The starting design was a nanobody directed at a DUF5655 domain-containing protein from Bacteroidota, and it could not be placed on that target with any confidence. All structures here, and all verdicts on binding, were computed rather than measured.

Target sequence: MLKPITQRNKEYKSVVDEIKVYTEENLLSNKSEEVIALYEKYRSAIINLTDDIEVKPQKWYIAFKKDKRNICDIEIQKAGLKIAINVKKGTLDDPKKITRDISELGHLGNGDYELKVSDDKNLEYVMSLIKQAIIER

Starting nanobody: EVQLVESGGGLVQPGGSLTLSCAASGSSIRDDTAAWYRQAPGKKRELVAGITYYGSILYADSVKGRFTISRDNAKNSVYLQMNSLRAEDTAVYYCAVDASDSLESYHWGQGTLVTVSS

Computed backbone of the complex, before any changes:
């Protein structure tokens, strides 16, 4: 038995309201052109590191995944990007020491090392850090 | 520089309630993610609750349904309502702010002690 369209629309809307859909657009809203462009540079660089990177927006950040495993997260902030890199504690090779170990503090994302960037000057170096998370089993 | 001062801690019986306050001064936290952390003796500091500047909220599983984080931008303050308190909630509670207009680390308050004991 099919219900009238108006009753189905109410029931459908209620079910849809329970399904949480997070989007990059929502996380980019009210950010400056400079931060949006910076995010797009880092996003493009990350997805070019290997085949089949999944970009999965979450409530507070964008997750980047390979083979269902989280590689890094980006939180888009007013002044720039906060990037969390998911490597095991003690295994990150960061000779410039631009990351900090947050494994002991707890965090909203999945990575134990984080950094903030406000430009693309260290883009390739940051990619070398994220690549370590891709290689790690 | 933002400065954070927690208040509202104290001694409370199991099942009781407390409201923690975090007053920010020196700069506005309107555009910042704020959080409450706690550290029990001999344990690592852990995230309890976070709230972004646009109102998204996260709770640790251990406090979900019992604690409520909120913010009042007009008072430049963050709050933690703690209900149904348990002995394992005993800790020093810290307010933290991740300033969205800065490349620096989290800013921390001095902490306020909550003791849940008969």

Residues are numbered sequentially along each chain and belong to the nanobody unless marked as the target's. Each mutant was built on the best design so far, the incumbent, and compared with it.

T33→R, in CDR1, came out behind the starting design in the prediction. A short hydroxyl-bearing side chain became a long, positively charged one, but neither version had a reliable pose, so contacts could not explain the loss. T33 stayed.

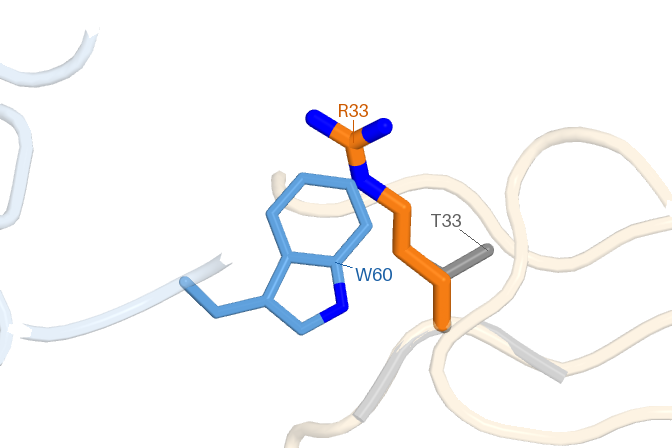
T33→R near target W60, with the binders superimposed, the old side chain gray, the new one orange and the target residue blue. Here and below, any dashes link polar atoms that lie close in one sampled model; the text follows the consensus of the predictions, so the two can differ.

T52→S, in CDR2, finished about level with the incumbent. Serine kept the hydroxyl and shed a methyl group, and it made no consistent contact with the target. The starting design remained the incumbent.

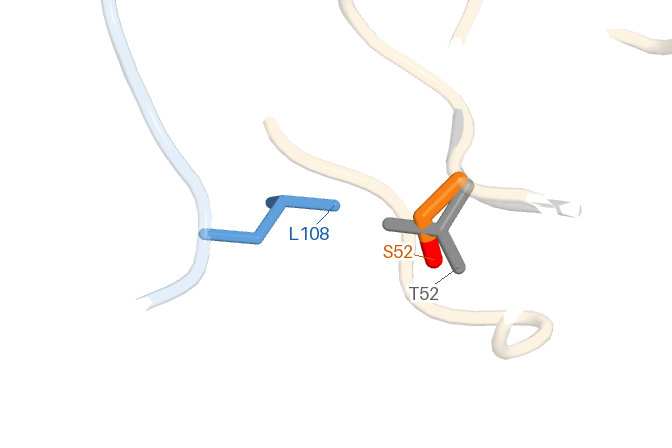
T52→S near target L108, with the old binder laid onto the new pose.

A99→L and L103→P, made together in CDR3, came out far ahead in the prediction. Where there had been no dependable pose, the backbone of L99 now hydrogen-bonded to target K116, and that of P103 to target R100. Since both bonds used the main chain, the benefit may have come from loop shape: proline restricts backbone rotation, and a bulkier leucine can change how a loop packs. Neither mutation was tested alone, and both were carried into the new incumbent.

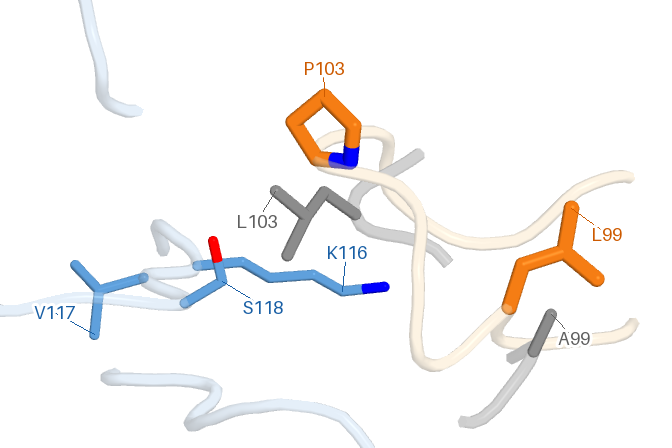
A99→L and L103→P with target K116, V117 and S118.

Pairing Y53→A in CDR2 with D98→Q in CDR3 put the mutant far behind. Y53 had rested against target K31 and K78, whose long aliphatic stems suit an aromatic ring. D98 had formed salt bridges with target K82 and K116 and a hydrogen bond to target Q77, despite the like charge of target E75 nearby. With both ring and charge removed, the mutant had no reliable pose and was dropped. Either loss could have been responsible.

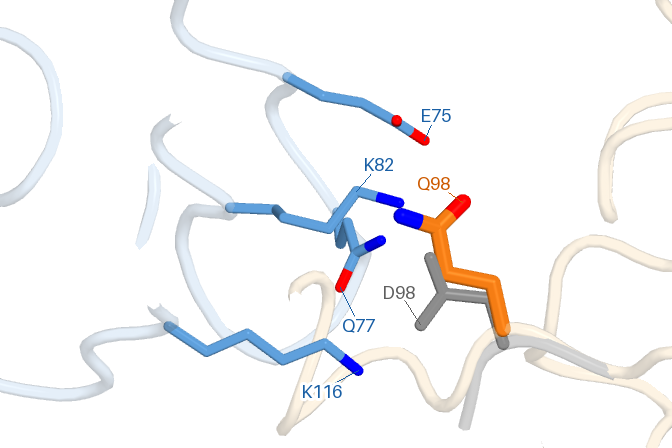
D98→Q laid onto the incumbent's pose, among target E75, Q77, K82 and K116.

E104→Q, in CDR3, left the prediction essentially unchanged. Glutamate and glutamine each hydrogen-bonded through their backbone to target K116, which suggested that the negative charge here mattered little. The incumbent kept E104.

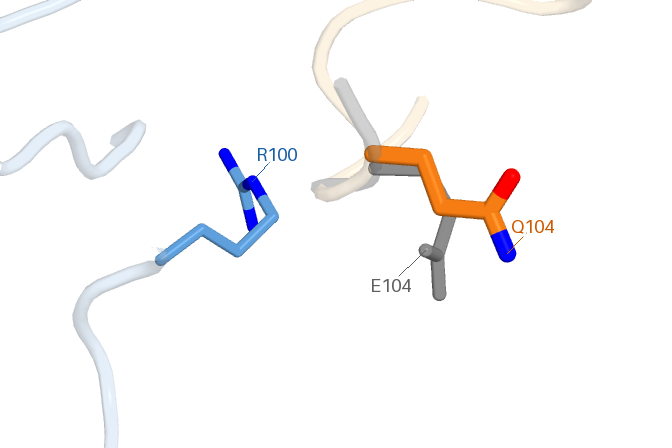
E104→Q beside target R100.

The mutant combining S56→D in CDR2 with E104→S fell behind. S56 had lain against target W60 and hydrogen-bonded to it, whereas D56 formed a salt bridge with target K31. The backbone bond at position 104 moved from target K116 to target R100, and S105 lost its hydrogen bond to target E114. Elsewhere, T33 gained a hydrogen bond to target E75, while Y54 met target K31 and bonded to the backbone of target Q77. The new contacts apparently did not repay those lost, and neither mutation was kept.

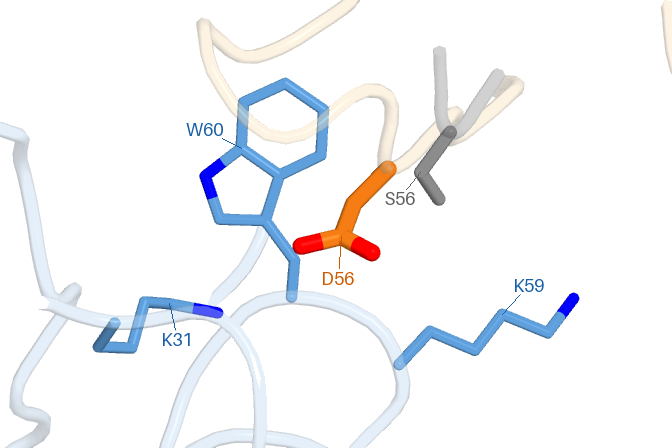
S56→D with target K31, K59 and W60.

S100→Q and P103→Y, both in CDR3, roughly tied with the incumbent. Q100 preserved the serine's hydrogen bonds to the backbone of target K78 and A79 and added packing against target Q77 and K78. Y103 kept the backbone bond to target R100, so that contact did not require proline. The larger side chains brought no net predicted gain and were not adopted.

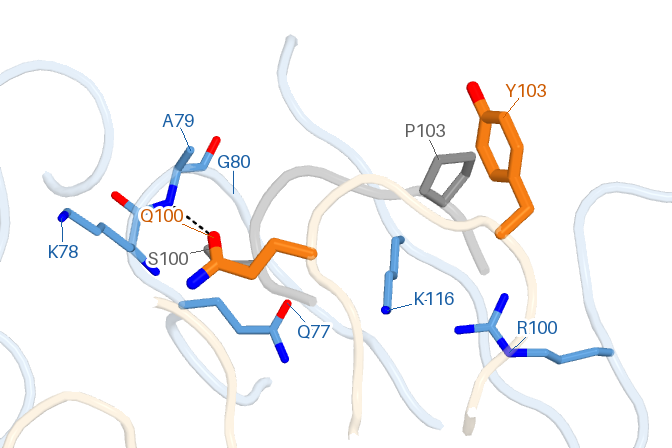
S100→Q and P103→Y with target Q77, K78, A79, G80, R100 and K116.

With T52→Y and Y53→W side by side in CDR2, the design landed far behind. T52 had sat against target W60, and Y53 against target K31 and K78, but the mutant could not be placed reliably. Two enlarged neighbors may have been more than this surface could accommodate, although their effects were not separated. The incumbent stood.

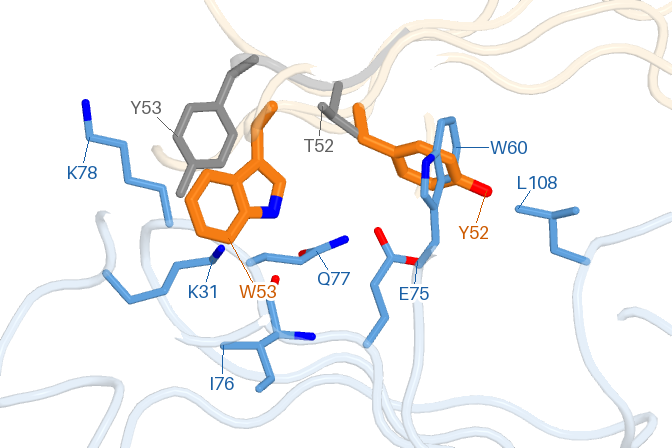
T52→Y and Y53→W laid onto the incumbent's pose, near target K31, W60, E75, Q77, K78 and L108.

E104→S and S105→D, adjacent in CDR3, finished far behind the incumbent. Position 104 lost its backbone bond to target K116 and now only brushed that lysine and target R100. Position 105 traded its hydrogen bond with target E114 for packing and a salt bridge with target R100, while Y106 gained a hydrogen bond to target K82. An aspartate near the acidic target E114 may have pushed the loop out of place, but E104→S could also have contributed. Neither was kept.

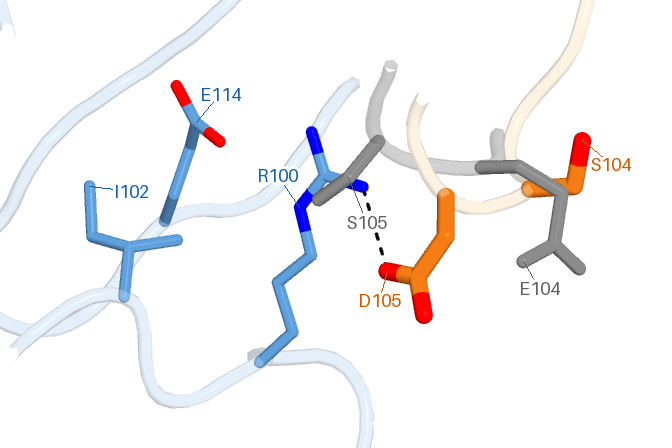
E104→S and S105→D with target R100, I102 and E114.

I57→E, alone in CDR2, came out far behind in the prediction. I57 had made a backbone hydrogen bond to target K59, and the mutant had no convincing pose. Glutamate could in principle make the same bond, so that contact did not explain the result. Perhaps the branched, hydrophobic isoleucine helped hold this stretch of chain in shape. It was retained.

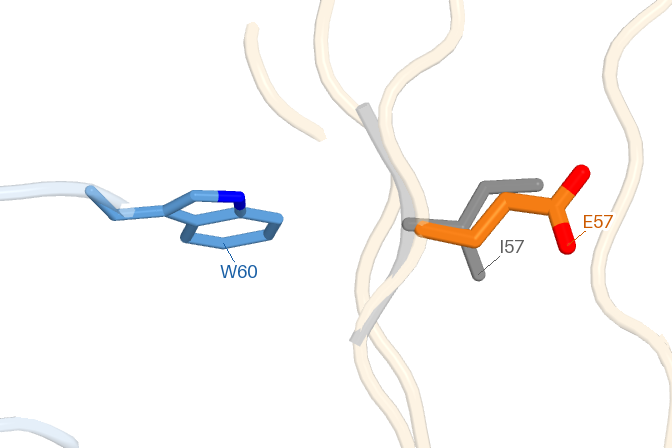
I57→E laid onto the incumbent's pose, near target W60.

L58→V in CDR2, together with D101→S in CDR3, moved the design ahead. Valine nestled against target K59, W60 and L108 as leucine had, and position 101 only grazed target A79 before and after. The contacts therefore gave no clear reason. A more compact hydrophobic side chain might have fitted better, or shedding a charge with no target partner might have helped. This double mutant became the incumbent.

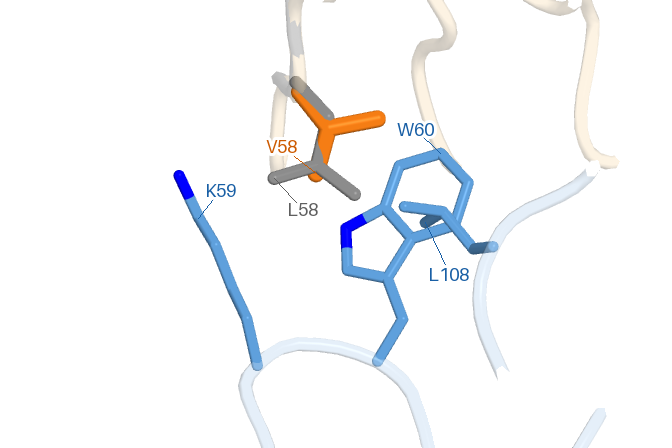
L58→V with target K59, W60 and L108.

D98→E with E104→W, both in CDR3, trailed the new incumbent by a wide margin. D98 had engaged target Q77, K82 and K116, and the E104 backbone had bonded to that same K116, but no reliable pose survived the change. Glutamate kept the charge while adding a methylene, which may have upset the salt-bridge geometry. The bulky tryptophan could equally have disturbed the loop. Both were discarded.

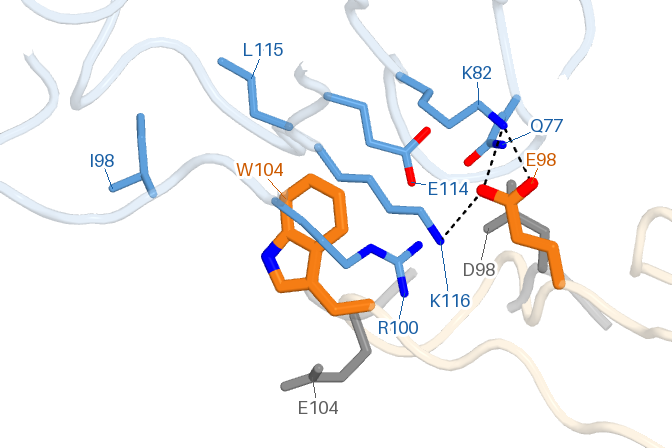
D98→E and E104→W with target Q77, K82, R100, E114 and K116.

Y53→Q combined with D98→Q left the design far behind. In the incumbent, Y53 lay against target K31 and K78 and hydrogen-bonded to the backbone of target N30, while D98 bridged target K82 and K116. Glutamine can form hydrogen bonds but offers neither a ring nor a charge, which may be why the mutant's placement became uncertain. The two effects could not be told apart, and the incumbent was unchanged.

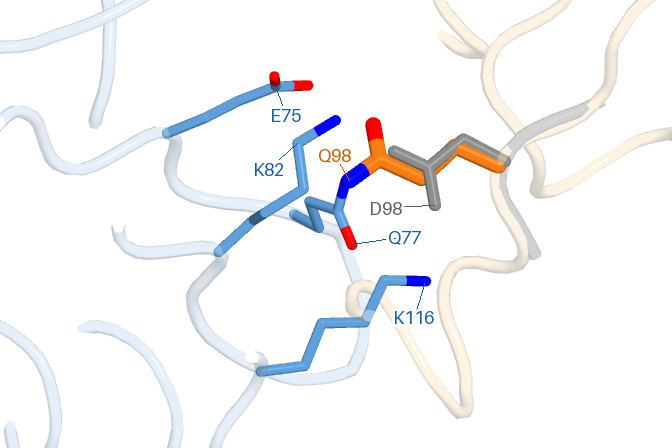
D98→Q superimposed on the incumbent's pose, with target E75, Q77, K82 and K116.

S105→G, alone in CDR3, came out ahead in the prediction. Serine had leaned on target R100 and hydrogen-bonded to target E114, whereas glycine hardly reached either, so direct contacts did not account for the gain. Glycine permits backbone angles that other residues disfavor and may have let the loop settle with less strain. The mutation joined the incumbent.

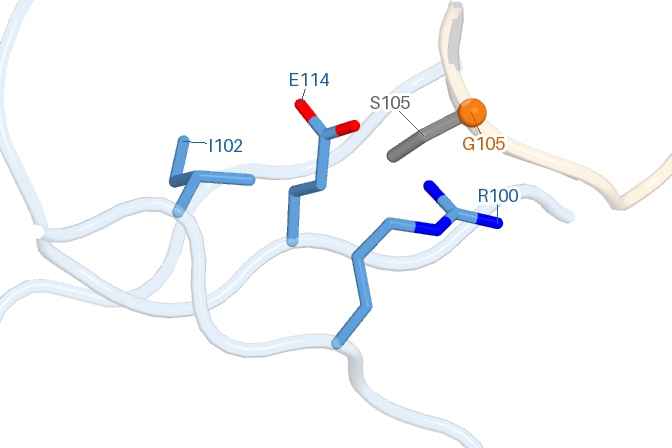
S105→G with target R100, I102 and E114.

The mutant carrying D31→T in CDR1 and Y53→F in CDR2 fell far behind. D31 had rested against target K78 and formed a salt bridge with it. Y53 had touched target K31 and K78 and hydrogen-bonded to both the backbone and side chain of target N30. Threonine removed the charge, phenylalanine removed the hydroxyl, and no trustworthy pose remained. Either polar group might have been important, and both original residues stayed.

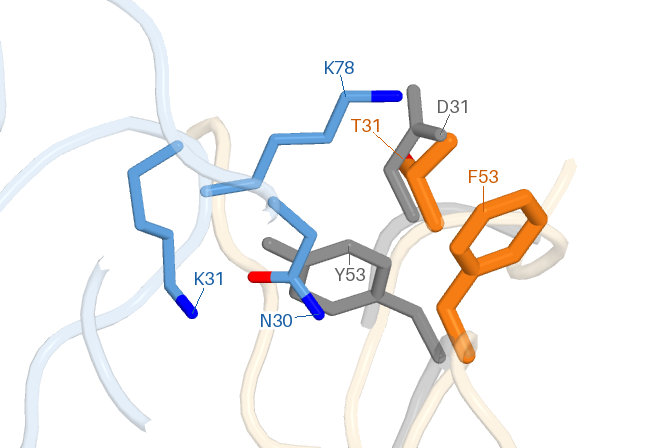
D31→T and Y53→F laid onto the incumbent's pose, near target N30, K31 and K78.

S56→D, this time paired with E104→Y, came out behind. Y104 preserved the backbone bond to target K116, but D56 lost the serine's hydrogen bond to target W60 and only skimmed target K31, K59 and W60. T33 and Y54 gained the same contacts as in the earlier S56→D mutant. That repetition cast suspicion on the aspartate, although it was never tested alone. Neither mutation was adopted.

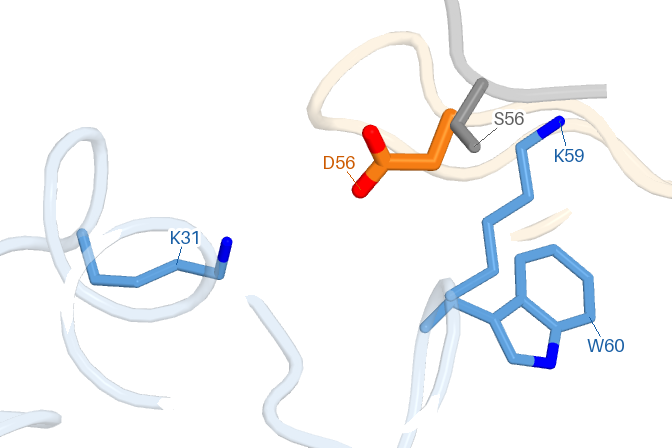
S56→D with target K31, K59 and W60.

The best design overall carried L58→V, A99→L, D101→S, L103→P and S105→G. It came out far ahead of the start in the prediction, with a confidently modelled interface.

Final nanobody: EVQLVESGGGLVQPGGSLTLSCAASGSSIRDDTAAWYRQAPGKKRELVAGITYYGSIVYADSVKGRFTISRDNAKNSVYLQMNSLRAEDTAVYYCAVDLSSSPEGYHWGQGTLVTVSS

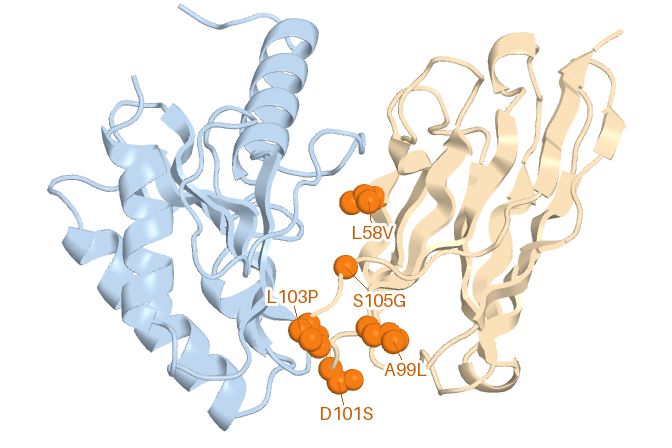
The final complex, with the target pale blue, the nanobody pale orange and the side chains that differ from the start as orange spheres.

Against this target, the predictions favored aspartate at 98 to pair with target K82 and K116, aspartate at 31 for target K78, and tyrosine at 53 to meet target N30, K31 and K78. Every mutant altering these positions fell far behind, though always with two mutations at once. Around target W60, the preferred design used compact, uncharged side chains (T33, T52, S56 and V58), with a hydrophobic isoleucine at 57. Framework residues K44, R45, L47 and W108, never varied, met the target loop running from S103 to L108.

In CDR3, the predictions favored a loop that offered its backbone to target K116 and R100, with leucine at 99, proline at 103 and glycine at 105. Glutamine at 104 was tolerated, as was Q100 together with Y103. They argued against new acidic residues at 56, 57 or 105, most clearly at 57, and against enlarging 52 and 53 together. A new salt bridge was no guarantee of better predicted binding when existing contacts were lost along the way.